Changing an antibody Fv against a frataxin-like protein

The target is a frataxin-like protein from Holospora: MFAEFAQILLDEIFSRIHAFESILSWDINERSGVLEVKIPAVPSVYLIHQHNTLEQIWLSSPLSGGWHFTFDASSNTWYDTRKKYPFFLMLFSEFKPHIPKSLWIDSLLKEHKVSV

The starting VH and VL, each numbered sequentially from its first residue: VH: QVQLQQSDAELVKPGASVKISCKASGYIFTVSLMHWAKQKPEQGLEWIGYIQAEYNVIKYNEKFKGKATLTADKSSSTAYMQLNSLTSEDSAVYFCKRFRYFHWGQGTTLTVSS VL: DIQMTQSPASLSVSVGETVTITCRASENIDDNLAWYQQKQGKSPQLLVYAASNLRDGVPSRFSGSGSGTQYSLKINSLQSEDFGSYYCQHSKKSPWTFGGGTRLEIK

Co-folded model of the target and the binder:
């Protein structure tokens, strides 16, 4: 079901980046269906939220603008609606310049696959 | 499929320590938060804290600082909770849990008896 | 710390009745609230997450509602398998406290 998969996705993102609040002074706020990430060097916020009616994850990126992602059952992952760009690859390609290389570990950057 | 398998029930004496384990499978253990909770029949559920093993991010409920110590072994995908200086008030069922909502372990019963 | 006040503490009802359990938070929790059902000797099971989202496989007679500081779990047309204990929990900020629980008993 979309809503459960979307919540698991948001929890996974939070779990991966939560350390950066204390380590890198990121400001991470979450509420039902919404994850907001403020990176100190970035002038605005990343906003990630679920859109229940369209069954999509919407991203507002201060760097690349708006993205809409759908769940692809064949790959068990989230993809952008037009270009099939994987969600975690897109998101973490924008986060990576703000994370010191000593903190780049494989499990941080690994694509999210839904696990139930 | 996600599974959280906890260690067996413990019967221990006051003043001792115990270490409860929670072995995870079916997801990327090291970057996911593992939560712990305590349940006594008369007092319901209490949140103890969480650990994220990869960066050793640990948060405790202030009530449990000094009582509980959370650790993890990345290679075995196992989270641990050590409870120190046990008293009868520590007799409870203890649960591990993935994320804030989903996937609970089966529980580990701790009995502290003189 | 955010305190969760759950009521009632216990309730004796008959099959077919409608039950409402409430949780009040001492400050706004922005829908970061879960409802759990727990049967005797078992782990808690998620019913509702994010205040109003019913977990897959939970019967539609269960519903969560509320916002801000006031939240409710409603059980329409209670079934015999619905007896047990119910807990709310917020996840707004540490510590992620539970409500005191509601024991739902068959009359």
């Amino acid at each position: 079901m979309f809503a459960e998969f979307a919540q698991i996705l948001l929890d996974e993102i939070f779990s991966r980046i939560h350390a950066f609040e204390s380590i890198l002074s990121w400001d991470i706020n979450e509420r039902s269906g919404v994850l907001e990430v403020k990176i100190p060097a970035v002038p605005s916020v990343y906003l990630i939220h679920q859109h229940n009616t369209l069954e999509q994850i919407w991203l507002s990126s201060p760097l690349s603008g708006g993205w809409h992602f759908t769940f692809d059952a064949s790959s068990n992952t989230w993809y952008d609606t037009r270009k099939k760009y994987p969600f975690f690859l897109m998101l973490f390609s924008e986060f990576k310049p703000h994370i010191p290389k000593s903190l780049w570990i494989d499990s941080l950057l690994k694509e999210h696959k839904v696990s139930v | 499929q996600v599974q959280l398998q906890q260690s067996d029930a413990e019967l221990v004496k006051p003043g001792a320590s115990v270490k409860i384990s929670c072995k995870a499978s079916g997801y990327i253990f090291t970057v996911s938060l593992m939560h712990w909770a305590k349940q006594k029949p008369e007092q319901g559920l209490e949140w103890i804290g969480y650990i994220q093993a990869e960066y050793n991010v640990i948060k405790y409920n202030e009530k449990f600082k000094g009582k509980a110590t959370l650790t993890a072994d990345k290679s075995s995908s196992t989270a641990y909770m050590q409870l120190n200086s046990l008293t009868s008030e520590d007799s409870a069922v203890y649960f591990c849990k993935r994320f804030r909502y989903f996937h609970w372990g089966q529980g580990t019963t701790l009995t502290v008896s003189s | 710390d955010i305190q969760m006040t759950q009521s009632p503490a216990s309730l004796s009802v008959s099959v077919g009745e409608t039950v409402t359990i409430t949780c009040r938070a001492s400050e706004n929790i922005d829908d970061n609230l879960a409802w759990y059902q727990q049967k005797q000797g078992k782990s808690p099971q998620l019913l509702v997450y994010a205040a109003s989202n019913l977990r897959d496989g939970v019967p539609s007679r269960f519903s969560g509602s509320g916002s801000g500081t006031q939240y409710s779990l409603k059980i329409n047309s209670l079934q015999s398998e619905d007896f047990g204990s119910y807990y709310c929990q917020h996840s707004k900020k540490s510590p992620w406290t539970f409500g005191g629980g509601t024991r739902l008993e068959i009359k």

All structures and binding effects here are computed, not measured, and may be mistaken.

Step 1. Problem: State whether Y to F at position 55 of VH, in CDR-H2, is predicted to be favourable or unfavourable for binding. Solution: Neither; it looks neutral. Y55 lies against target A19, F20, L103 and I105 and hydrogen-bonds to the L103 backbone. F gives up that bond but keeps the hydrophobic contacts and adds target I23, so the ring probably matters more than its hydroxyl. Y stays.

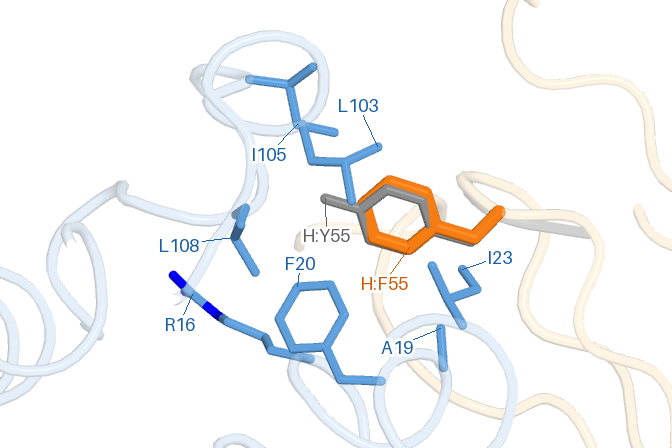
Y to F at VH position 55 near target A19, F20, L103 and I105, with the old side chain gray, the new one orange and the target blue. Dashes in these pictures mark polar contacts in a single prediction; only those that persist from model to model count as bonds in the text.

Step 2. Problem: Gain, loss or no change from W to L at position 96 of VL, in CDR-L3? Solution: A predicted gain. Neither side chain steadily touches the target. VH R98 acquires a hydrogen bond to the target S115 backbone, but any effect is indirect and its cause unclear. L96 enters the parent sequence.

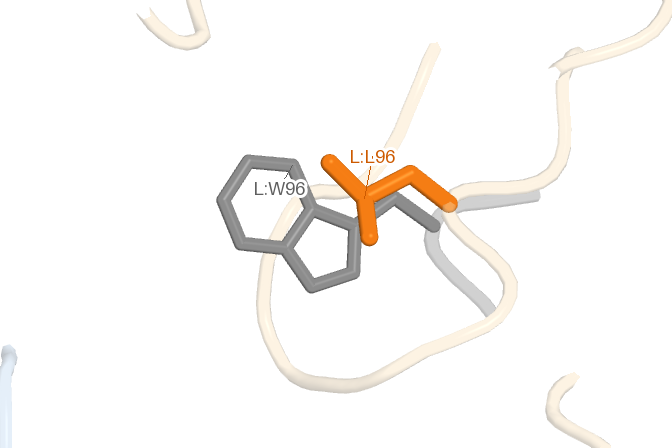
W to L at VL position 96, with no target residue close enough to draw.

Step 3. Problem: After F to N at position 102 of VH, in CDR-H3, does the binder bind the target more or less avidly? Solution: Much less avidly, the model suggests. F102 rests on E4, Q7 and I8 of the target's first helix, while N makes no lasting contact. The small polar amide apparently cannot cover the surface the ring does. F stays.

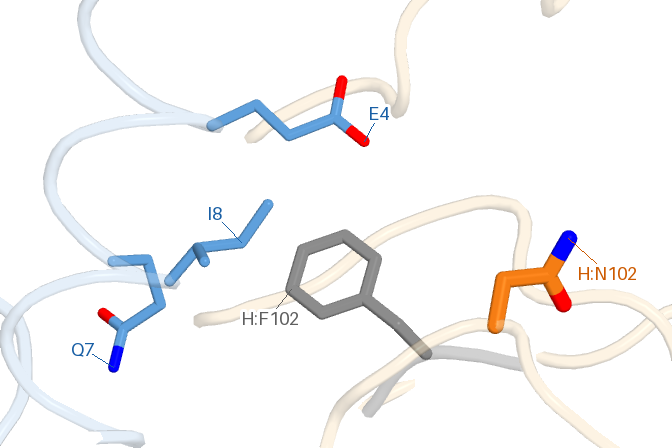
F to N at VH position 102, beside target E4, Q7 and I8.

Step 4. Problem: Is P to L at position 95 of VL, in CDR-L3, favourable or unfavourable? Solution: Strongly favourable for predicted binding. Neither residue holds a contact with the target. Elsewhere, VH F99 now meets target F14, VH R100 presses against D11, and VL D30 meets R31, while VH V2 and T30 lose contacts. Removing proline's backbone constraint may let neighbouring loops settle differently. L95 joins L96 in the parent sequence.

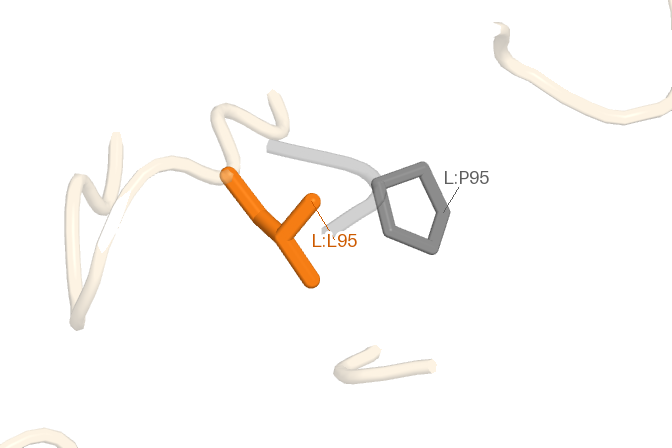
P to L at VL position 95, with the old binder laid onto the new pose and no target residue near enough to show.

Step 5. Problem: Gain, loss or no change from Y to L at position 49 of the VL framework? Solution: No change is predicted. Y49 covers target A3, E4 and Q7 and hydrogen-bonds to the E4 backbone; L reaches only A3. Those lost contacts may be dispensable, or offset as VH F99 picks up target I8. Y is retained.

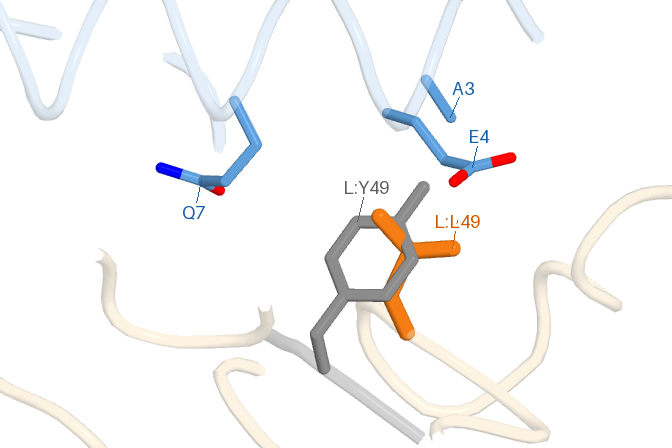
Y to L at VL position 49, beside target A3, E4 and Q7.

Step 6. Problem: After V to I at position 57 of VH, in CDR-H2, is binding more or less avid? Solution: Apparently neither; predicted binding looks unchanged. Both branched hydrophobic side chains touch target A19, and the extra carbon finds no new partner. The parent sequence keeps V.

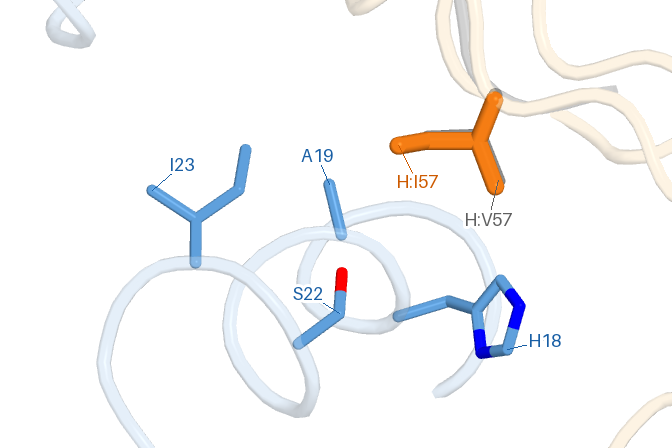
V to I at VH position 57, near target H18, A19, S22 and I23.

Step 7. Problem: State whether V to D at position 31 of VH, in CDR-H1, is favourable or unfavourable. Solution: Highly unfavourable for computed binding. V31 nestles against target R16, and their backbones share a hydrogen bond. D trades these contacts for a salt bridge to R16 and a hydrogen bond to target H112, but sits near the target's negative E12. Repulsion and lost packing plausibly outweigh the new bonds. V stays.

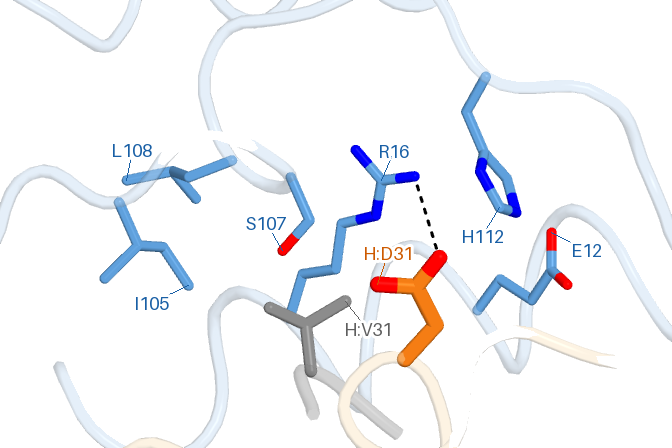
V to D at VH position 31, near target E12, R16 and H112.

Step 8. Problem: Gain, loss or no change from S to N at position 32 of VH, in CDR-H1? Solution: No change in modelled binding. The serine hydroxyl hydrogen-bonds to target E12, and the asparagine amide does likewise, so either small donor seems adequate. S remains.

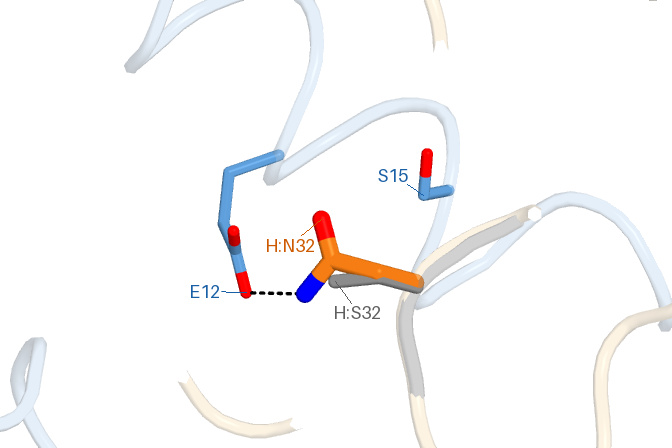
S to N at VH position 32, beside target E12 and S15.

Step 9. Problem: After R to Y at position 100 of VH, in CDR-H3, does the binder hold the target more or less avidly? Solution: Far less avidly, by prediction. R100 forms salt bridges with target D11 and E30. Y touches and hydrogen-bonds to E30 but loses D11, and contacts from VH F99 and VL S94 to target F14 disappear. A neutral ring seems a poor substitute for positive charge between these carboxylates. R stays.

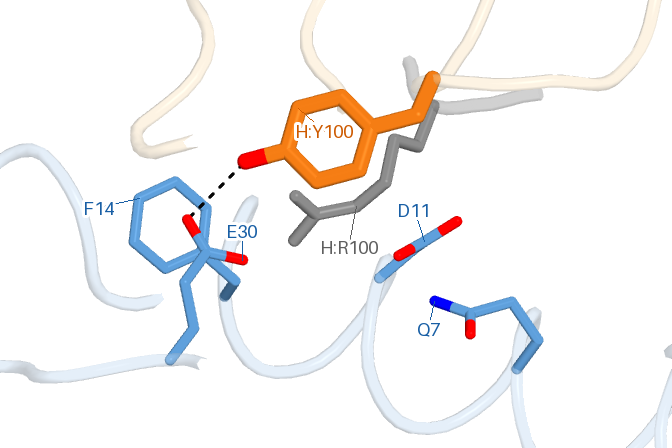
R to Y at VH position 100, near target Q7, D11, F14 and E30.

Step 10. Problem: Is L to T at position 54 of VL, in CDR-L2, favourable or unfavourable? Solution: Neither; the prediction is neutral. The position has no persistent target contact with either residue, so a smaller, more polar side chain has little to act on. L is kept.

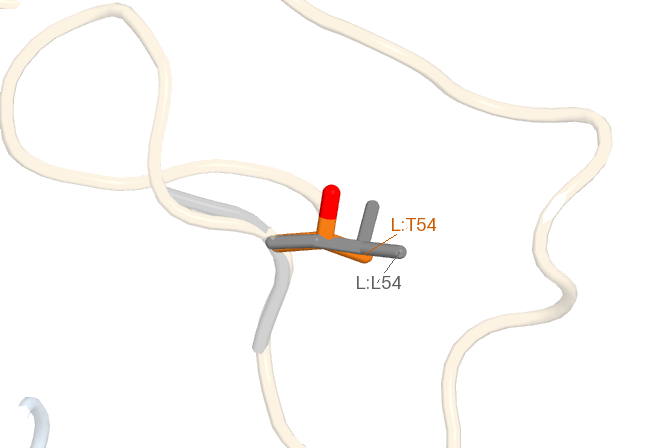
L to T at VL position 54, with no target residue within drawing range.

Step 11. Problem: Gain, loss or no change from F to R at position 99 of VH, in CDR-H3? Solution: No change is expected. F99 leans on target D11 and F14. R still touches F14 and forms salt bridges with D11 and E30. Since VH R100 already pairs with both acids in the parent sequence, a second positive charge may add little. F stays.

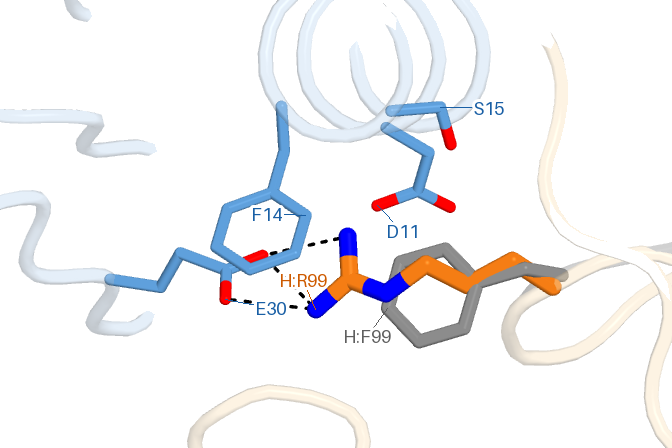
F to R at VH position 99, near target D11, F14, S15 and E30.

Step 12. Problem: After L to M at position 33 of VH, in CDR-H1, is binding more or less avid? Solution: About as avid, the model suggests. L33 contacts target S15 and H18. The longer, flexible M keeps both and reaches target F14, without evident benefit. The parent sequence retains L.

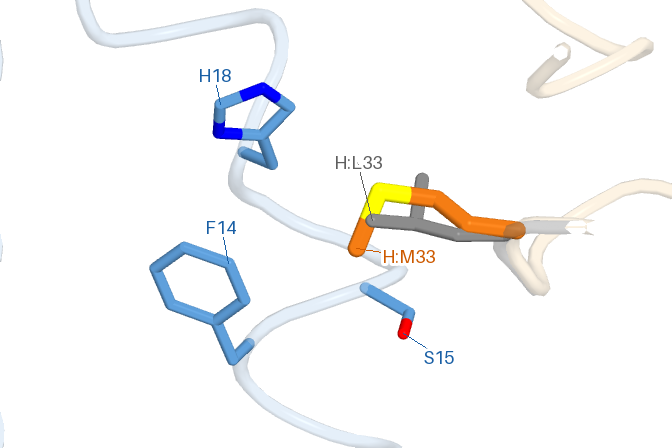
L to M at VH position 33, beside target F14, S15 and H18.

Step 13. Problem: State whether G to N at position 26 of VH, in CDR-H1, is favourable or unfavourable. Solution: Neither; computed binding holds level. G26 only grazes target K113, and N finds no regular partner, as befits the rim of an interface. G remains.

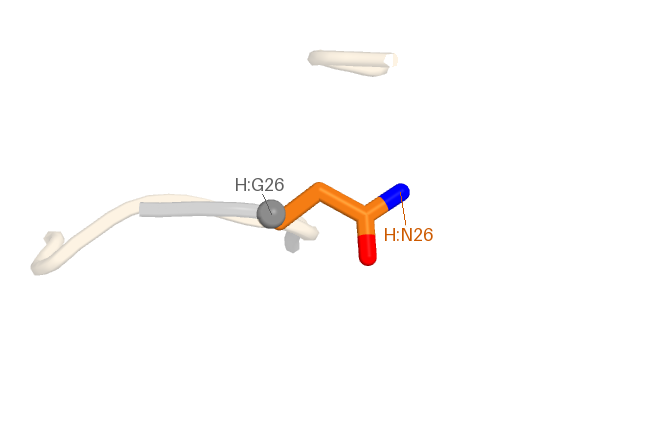
G to N at VH position 26, with no target residue close enough to appear.

Step 14. Problem: Gain, loss or no change from F to N at position 102 of VH, now that the parent sequence carries VL L95? Solution: A large predicted loss. As in step 3, contacts with target E4, Q7 and I8 vanish. Neighbouring VH Y101 picks up target D11 and the E12 backbone, but this seemingly cannot replace the ring. F stays.

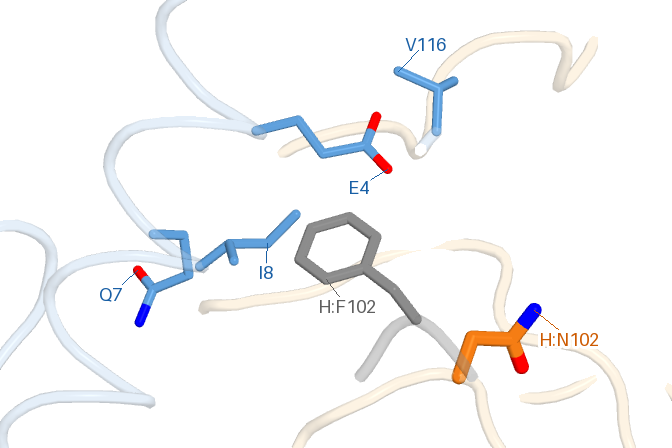
F to N at VH position 102, near target E4, Q7, I8 and V116.

Step 15. Problem: After R to Y at position 98 of VH, in CDR-H3, does the binder bind more or less avidly? Solution: Apparently neither; predicted binding is much the same. The salt bridge from R98 to target E12 goes, and Y makes no stable contact. VH Y27 comes to rest on target I8, E12 and H112, which may compensate. R is retained.

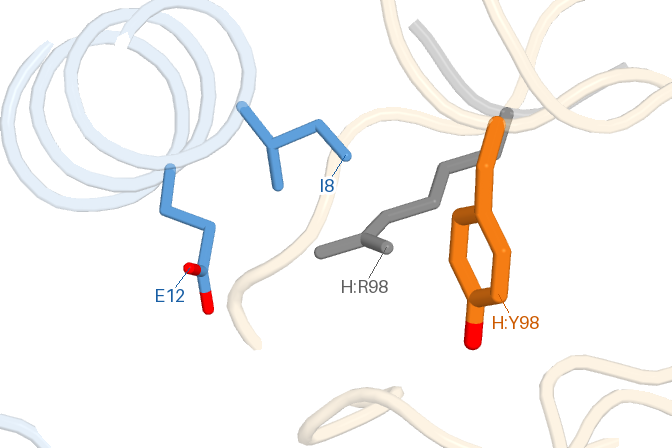
R to Y at VH position 98, near target I8 and E12.

Step 16. Problem: Is F to Y at position 102 of VH favourable or unfavourable? Solution: Unfavourable for predicted binding, though less so than N. Y keeps contact with target E4 and I8, hydrogen-bonds to E4 and reaches V116, but loses Q7. The hydroxyl may shift the ring from its best seat. F stays.

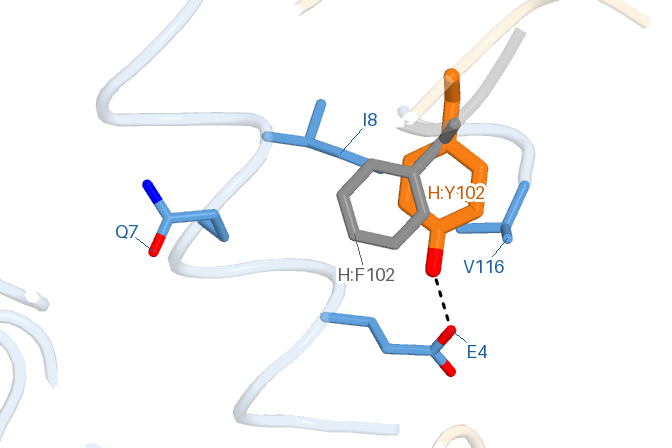
F to Y at VH position 102, beside target E4, Q7, I8 and V116.

The best design carries W to L at position 96 and P to L at position 95 of VL, and is predicted to bind far better than the start: VH: QVQLQQSDAELVKPGASVKISCKASGYIFTVSLMHWAKQKPEQGLEWIGYIQAEYNVIKYNEKFKGKATLTADKSSSTAYMQLNSLTSEDSAVYFCKRFRYFHWGQGTTLTVSS VL: DIQMTQSPASLSVSVGETVTITCRASENIDDNLAWYQQKQGKSPQLLVYAASNLRDGVPSRFSGSGSGTQYSLKINSLQSEDFGSYYCQHSKKSLLTFGGGTRLEIK

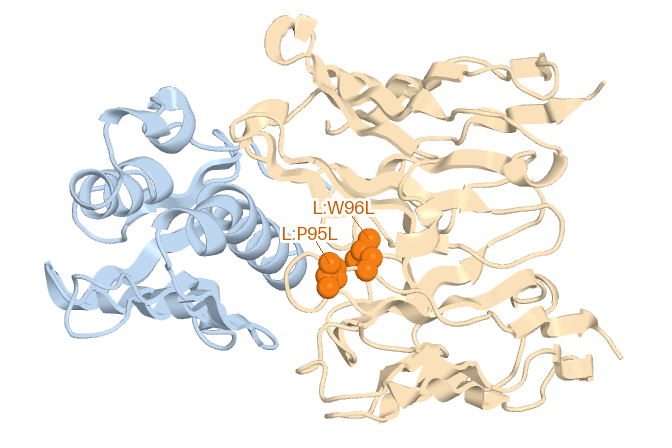
The final complex, with the target pale blue, the binder pale orange and the changed side chains as orange spheres.

What does this target want from a binder? The predictions favour F at VH 102 against target E4, Q7 and I8, positive R at VH 100 between D11 and E30, and small, hydrophobic V at VH 31 against R16. They also favour leucines at VL 95 and 96, which seem to act indirectly.

Other contacts allow some latitude: either aromatic ring at VH 55 over target A19, F20 and L103, hydrophobic side chains at VH 33 and 57, a small hydrogen-bond donor at VH 32 facing E12, and F or R at VH 99. The predictions discourage an acid at VH 31, loss of the charge at VH 100, and an amide or added hydroxyl at VH 102, even where the replacement brings a new hydrogen bond or salt bridge.